Designing a helical minibinder against a MerR family transcriptional regulator

How do you cover a long, greasy stripe of helix while satisfying the charges along its edges? That was the problem posed by this site on a MerR family transcriptional regulator from Bacteroidota, where leucines, isoleucines and a valine lie among acidic residues, arginines and histidines.

Target sequence, possibly one domain of the protein: MATVNLISADEVCIHHQLETTFIHDLEHEGLIHISIVDKKTFIPADELPRLEKMIHLYRDLDINVPGIASIDHLLQQVDALHSELWALRNRLRLYEGE

Starting minibinder, 88 residues: HKKKKKKKKKIKKILIKLLIFYLIYEYFYAEFELEEIKEYAEKKAKNGGDKKELEEEIDRLYERIKEFGKQKKKVVKELIKLLEKLDN

A model of the two together, with the target as the first chain:
Amino acid sequence: MATVNLISADEVCIHHQLETTFIHDLEHEGLIHISIVDKKTFIPADELPRLEKMIHLYRDLDINVPGIASIDHLLQQVDALHSELWALRNRLRLYEGE
Amino acid sequence: HKKKKKKKKKIKKILIKLLIFYLIYEYFYAEFELEEIKEYAEKKAKNGGDKKELEEEIDRLYERIKEFGKQKKKVVKELIKLLEKLDN
């Protein structure tokens, strides 16, 4: 396991004027991972770009956390579909070259 | 104050509409691409090869696209409700 830099959830919430319940709601939906160290909540730093997008959906577009979870799941399905279509097309091209 | 709030509201509507269009576009694009692959694979199947395994993968992808379409409908309905809320 690689060492992951952790960012304070409290500092993120202060910076974006969010309640900490938003972070826990995201974790409950499986949208982010958190670590609890000495009763403080931390977020892996490599998840910060994705968290910023979810904050944008919440604060700027008024999309609630269940809605964010649905959008995220749908976008992941799009990526998975495109990856599988790409792989299938490549298999067909291998048959051509034979 | 009013101008700033109105501009922010207009930008929000545009972004929600773009998200809706993106989701609909991705659904139809995936369906179209799979149809092209299916037609191509049917031509190859007439010449032999691993036709059964390929057909099974295509069938699995059709089922996944159908499930995506169902979830897309739910999300689009909620986004339309947000647009209606902004008109009030």

The binder met the target with two helices, reaching from target Leu61 and the adjoining Asp62–Ile63 loop to target Glu96. Each mutation was made on the best design so far, called the template. All structures and binding outcomes here were computed, and none was measured.

Trial 1. Following Ile37Ser, the complex showed impaired predicted binding. In the template, Ile37 on binder helix 1 rested against target Leu85 and Leu88, whereas the variant could not be placed reliably on the target. Serine is short and polar, so it probably left those leucines poorly covered. Ile37 was kept.

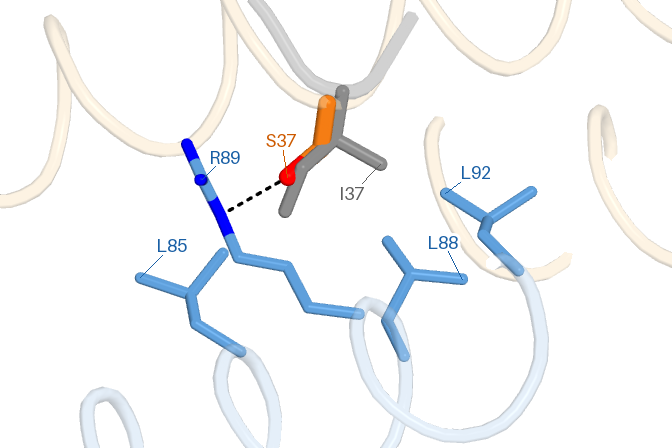
Ile37Ser near target Leu85, Leu88, Arg89 and Leu92, with the old side chain in gray, the new one in orange and target residues in blue. Dashes in these pictures mark polar contacts in a single prediction; the text follows the consensus of the predictions, so the two can differ.

Trial 2. Given Leu23Trp, the variant was expected to fall short of the template in binding. Leu23, also on helix 1, had contacted target Leu74, and no dependable bound arrangement emerged with tryptophan. Both residues are hydrophobic, which suggests that the bulk or shape of the indole was the trouble. The mutation was dropped.

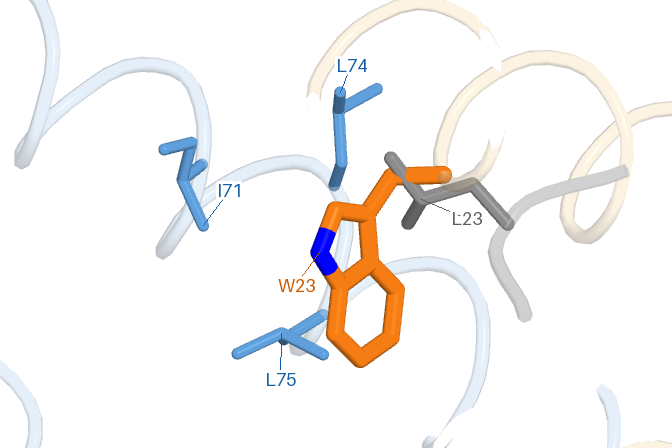
Leu23Trp with target Ile71, Leu74 and Leu75.

Trial 3. Leu82Met was flagged as a possible no-op for predicted affinity. Leu82, late in binder helix 2, only grazed target Leu61, Asp62 and Ile63. The flexible methionine settled against Ile63, but that closer contact at the edge of the site apparently added little. The template stayed as it was.

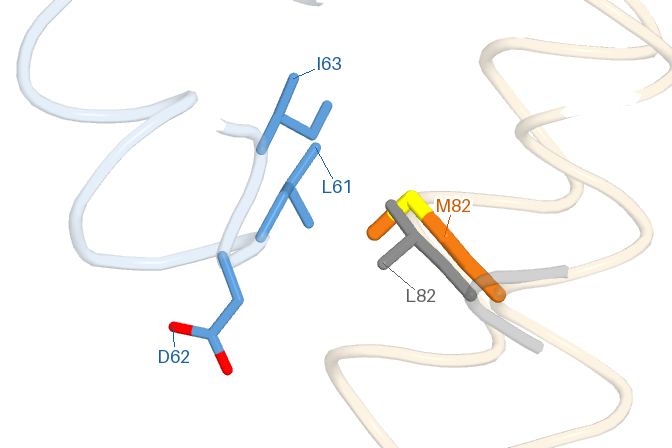
Leu82Met beside target Leu61, Asp62 and Ile63.

Trial 4. The Leu79Phe change seemed to hurt predicted binding. Leu79 on helix 2 lay just within reach of target Ile63, and the variant gave no trustworthy docking. A rigid ring may have fitted badly beside the target loop, since a light contact need not mean there is room to spare. Leucine stayed.

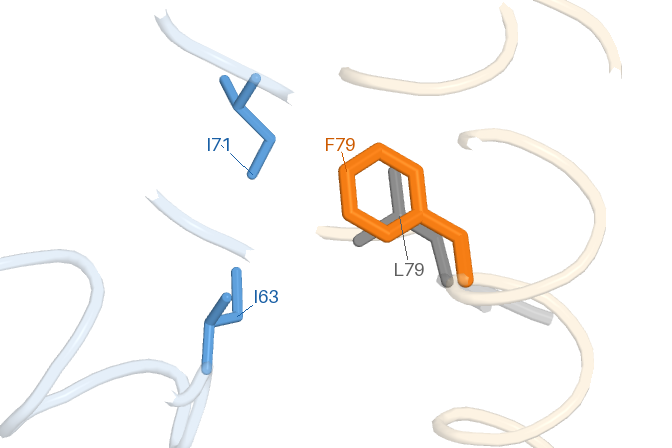
Leu79Phe with target Ile63 and Ile71.

Trial 5. Predicted affinity after Phe68Tyr improved. Phe68 on helix 2 had lain against target Leu74, Gln77, Val78 and Leu81. Tyrosine kept only the Leu74 contact in this model, while binder Glu36 gained a distant salt bridge to target Arg89. A hydroxyl can suit a partly exposed ring, but the local contacts did not explain the gain. Phe68Tyr entered the template.

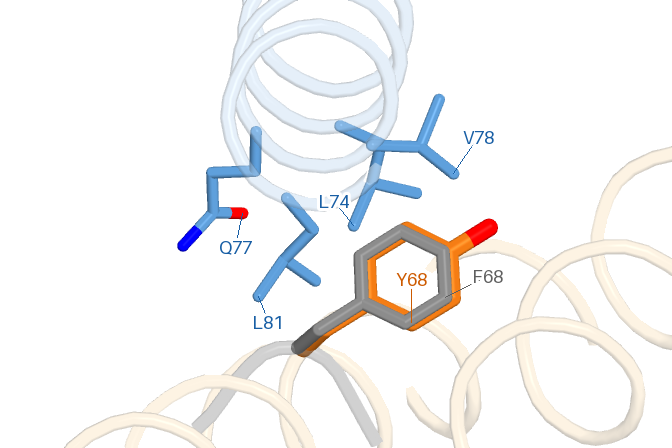
Phe68Tyr among target Leu74, Gln77, Val78 and Leu81.

Trial 6. Following Leu61Phe, modelled binding was severely impaired. The binder's Leu61, on helix 2, had leaned on target Glu84, close to target Leu81, Leu85 and Leu88. With phenylalanine, the position of the binder became uncertain. The larger, flatter side chain may have kept the helices from seating together, and it was not adopted.

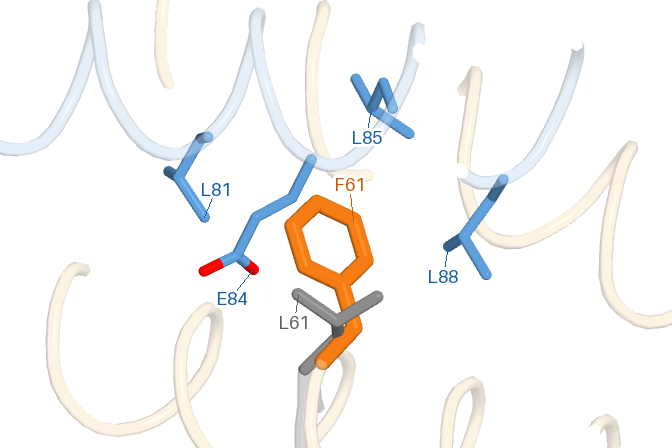
Binder Leu61Phe facing target Leu81, Glu84, Leu85 and Leu88.

Trial 7. Given Val75Phe, the variant was expected to bind far less well than the template. Val75 on helix 2 had fitted against target Ser70 and Leu74, and the variant yielded no convincing complex. Small residues such as target Ser70 and nearby Gly67 let helices approach closely, so a phenyl ring plausibly acted as a wedge. Valine was retained.

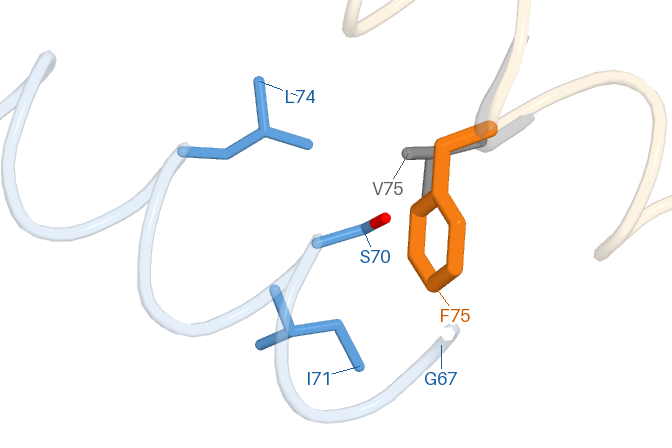
Val75Phe opposite target Gly67, Ser70, Ile71 and Leu74.

Trial 8. Tyr40Ile was flagged for a gain in predicted affinity. Tyr40 on helix 1 had touched target Leu92 and hydrogen bonded to target Glu96. Isoleucine kept the Leu92 contact, while binder Lys44 now lay along Glu96 and hydrogen bonded to the backbone of target Tyr95. Binder Glu33 traded its salt bridge with target Arg89 for a hydrogen bond to target His82, and binder Ala41 lost contact with Leu92. Perhaps the compact side chain covered the leucine while leaving Lys44 more room. Tyr40Ile was carried forward alongside Phe68Tyr.

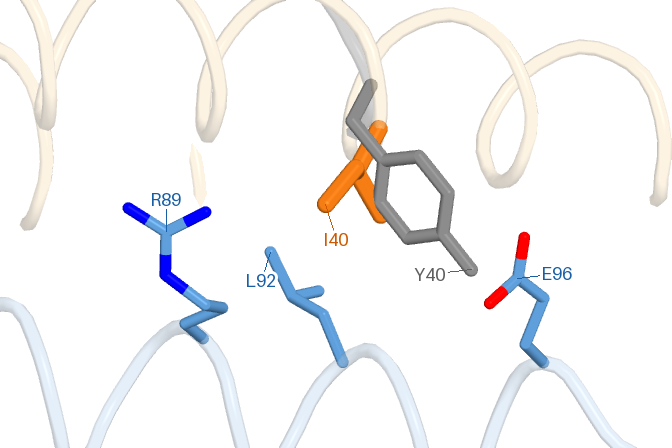
Tyr40Ile with target Arg89, Leu92 and Glu96.

Trial 9. The Leu54Asn change seemed to hurt badly in the prediction. Leu54 on helix 2 had spanned target Leu88 and Leu92, and the variant had no well-defined binding mode. An amide gives up water on burial, and leucine side chains offer no hydrogen bonds in return, which likely accounted for the loss. The template was unchanged.

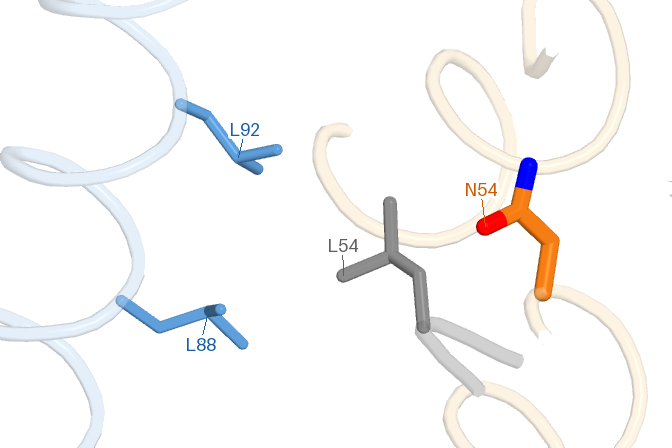
Leu54Asn, with the variant laid onto the earlier design's pose, beside target Leu88 and Leu92.

Trial 10. Computed affinity after Leu61Gln was greatly reduced. Binder residue 61 shifted its contact from target Glu84 to Leu85. Binder Leu54 lost target Leu88, while binder Glu57 moved against that leucine and close to the like charge of Glu84. A new contact between binder Ile37 and target Leu92 evidently did not compensate. Together with trial 6, this suggested that position 61 needed both the shape and the nonpolar character of leucine, which stayed.

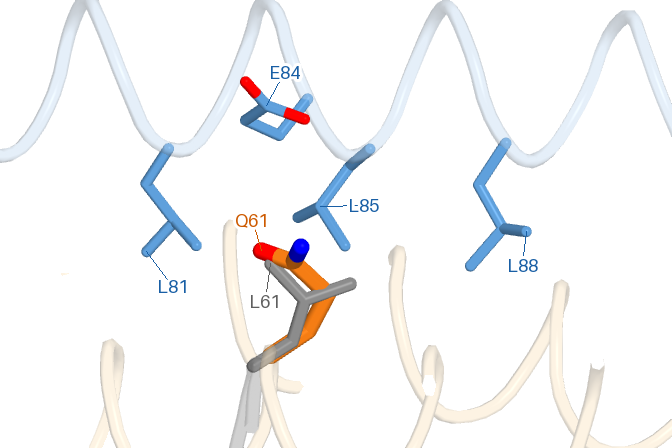
Binder Leu61Gln facing target Leu81, Glu84, Leu85 and Leu88.

Trial 11. Following Ala30Phe, the complex showed improved predicted binding. Ala30 on helix 1 had scarcely reached target His82 and Leu85, whereas the ring lay across Val78, Leu81, His82 and Leu85. Binder Glu26 also gained packing against His82, and binder Glu33 swapped its hydrogen bond to that histidine for its earlier Arg89 salt bridge. Phenylalanine probably filled a vacant space over the hydrophobic stripe, where earlier aromatic substitutions had replaced larger aliphatic residues. Ala30Phe joined the template.

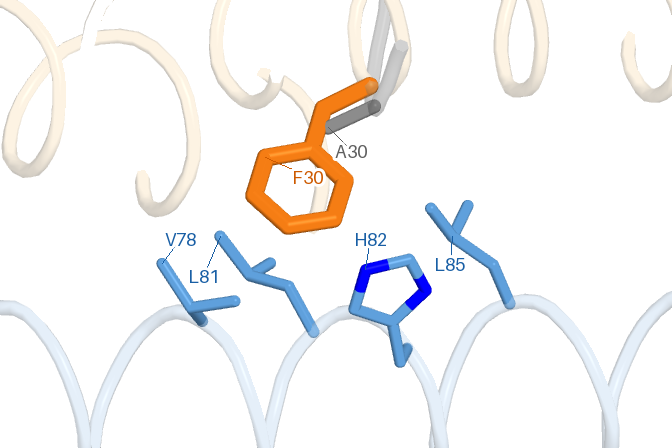
Ala30Phe with target Val78, Leu81, His82 and Leu85.

Trial 12. Given Leu34Ile, the variant was expected to roughly equal the template in binding. Either isomer at this helix 1 position contacted target Leu85, so the branching appeared to matter little. The salt bridge from binder Glu36 to target Arg89 disappeared without evident cost, a reason not to lean on it to explain trial 5. Leu34 remained.

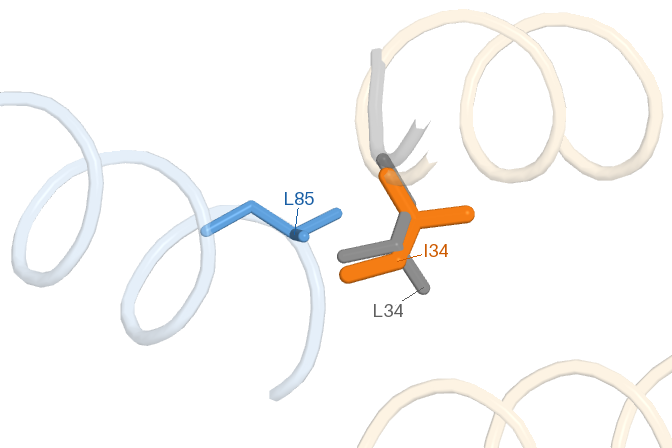
Leu34Ile next to target Leu85.

Trial 13. Leu54Phe was flagged as probably neutral for predicted affinity. The ring kept leucine's contacts with target Leu88 and Leu92 and extended to Arg91 and Tyr95. On the binder, the Asp50 backbone hydrogen bonded to Tyr95, Glu53 paired with Arg91 and Glu57 met Leu88, but Lys44 lost its bond to the Tyr95 backbone. Set against trial 9, this position seemed to accept extra bulk provided it stayed hydrophobic. The mutation was not kept.

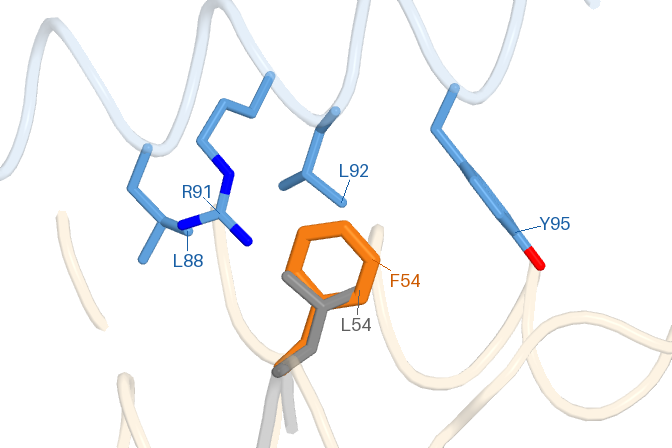
Leu54Phe among target Leu88, Arg91, Leu92 and Tyr95.

Trial 14. The Ala41Asn change seemed to do little to modelled binding. Ala41 on helix 1 was back against target Leu92 in this template, and asparagine only brushed it. Binder Glu33 and Ile40 gained contacts with target Arg89 and Glu96, respectively, and binder Glu53 formed a salt bridge to target Arg91. The bond from binder Lys44 to target Tyr95 was lost, so small changes may have cancelled out. Alanine stayed.

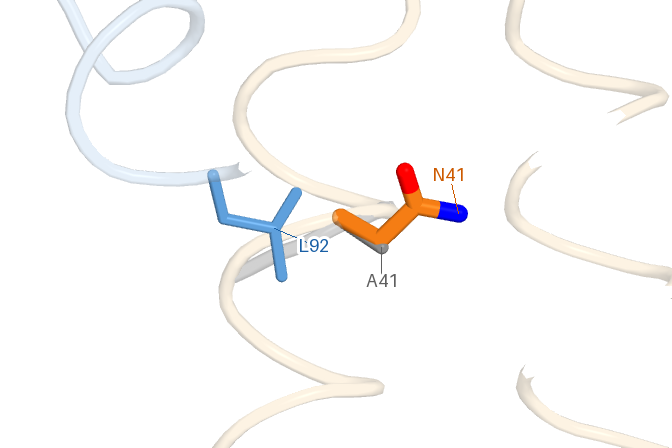
Ala41Asn next to target Leu92.

Trial 15. Predicted affinity after Leu79Asp was reduced. Binder Leu79 by now sat against target Ile63, which aspartate hardly reached, and the distant bond from binder Lys44 to target Tyr95 also went. A short carboxylate is a poor partner for isoleucine. Since phenylalanine had also lost ground here, a medium aliphatic residue looked the best fit, and leucine was retained.

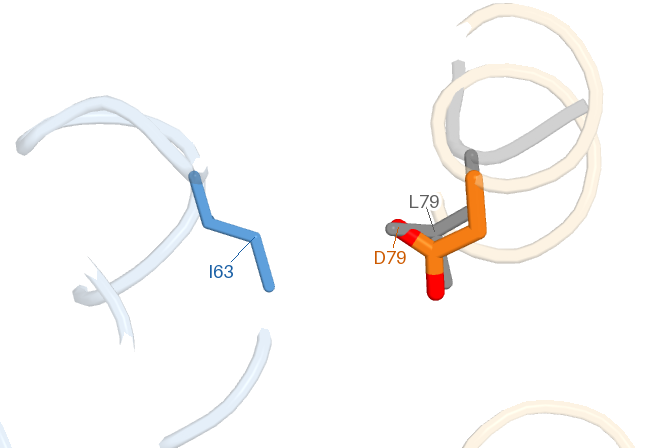
Leu79Asp beside target Ile63.

Trial 16. Following Ala45Val, predicted binding was essentially unchanged. Ala45 on helix 1 had no consistent contact with the target. Valine reached target Tyr95, and binder Asp50 both touched and hydrogen bonded to that tyrosine, while binder Lys44 lost its bond to the tyrosine's backbone. This looked like an even trade at the rim, and it was not carried forward.

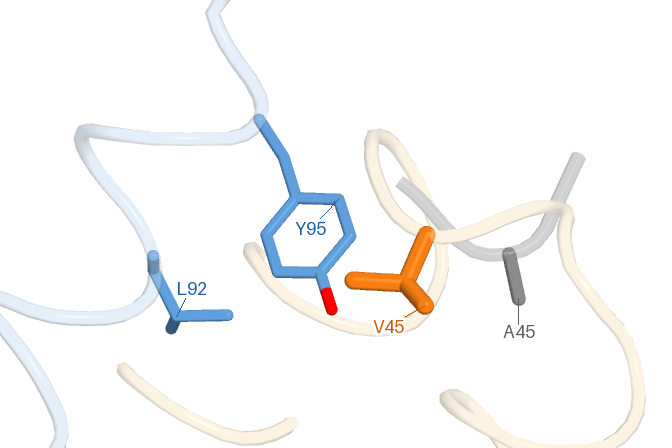
Ala45Val with target Leu92 and Tyr95.

Trial 17. Given Gln71Asp, the variant was expected to bind about as well as the template. Gln71 on helix 2 had skimmed target Leu74 and Gln77. Aspartate hydrogen bonded to target His73, while binder Arg64 lost contact with target Leu81. Hydrogen bonds at an exposed edge compete with water, which may be why this one brought no net benefit. Gln71 was kept.

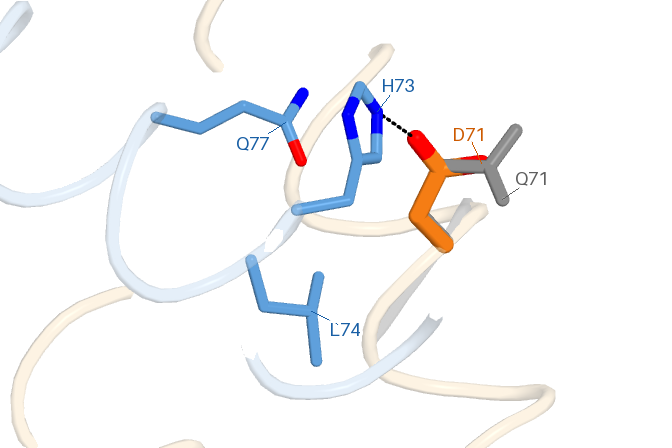
Gln71Asp near target His73, Leu74 and Gln77.

The best design overall was the template from trial 11, Ala30Phe/Tyr40Ile/Phe68Tyr. It was predicted to bind far better than the starting design, with a confidently modelled interface.

Final sequence: HKKKKKKKKKIKKILIKLLIFYLIYEYFYFEFELEEIKEIAEKKAKNGGDKKELEEEIDRLYERIKEYGKQKKKVVKELIKLLEKLDN

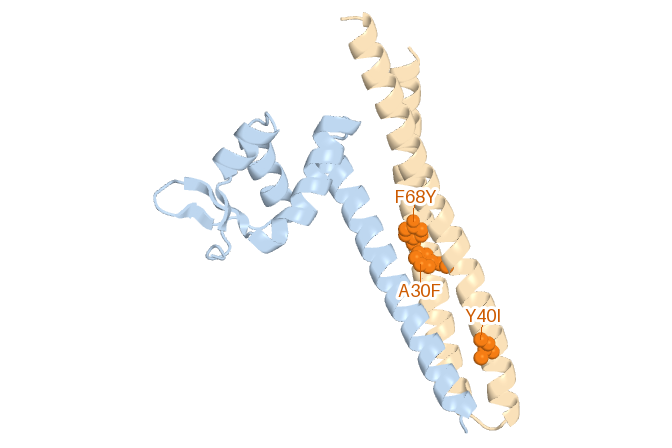
The final complex, with the target in pale blue, the binder in pale orange and the Ala30Phe/Tyr40Ile/Phe68Tyr side chains as orange spheres.

For this target, the predictions favored continuous hydrophobic cover, sized position by position. On binder helix 1, that meant an aromatic ring at 30 over target Val78, Leu81, His82 and Leu85, leucine or isoleucine at 34, and isoleucines at 37 and 40 along target Leu85, Leu88 and Leu92. On helix 2, it meant leucine or phenylalanine at 54, leucines at 61 and 79, and a small valine at 75. Tyrosine was preferred at 68, where it contacted target Leu74, Gln77 and Val78 in the final model.

Polar partners lined that core: binder Lys12 with target Asp62, binder Glu26 with target His82, binder Glu33 and Glu36 with target Arg89, binder Glu57 with target Arg91, and binder Lys44 with the target Tyr95 backbone. None of these was mutated, so their individual worth remained untested, and extra rim contacts from binder positions 45, 71 and 82 made little difference. The predictions disfavored polar or charged replacements at binder positions 37, 54, 61 and 79, and bulky aromatics at 23, 61, 75 and 79.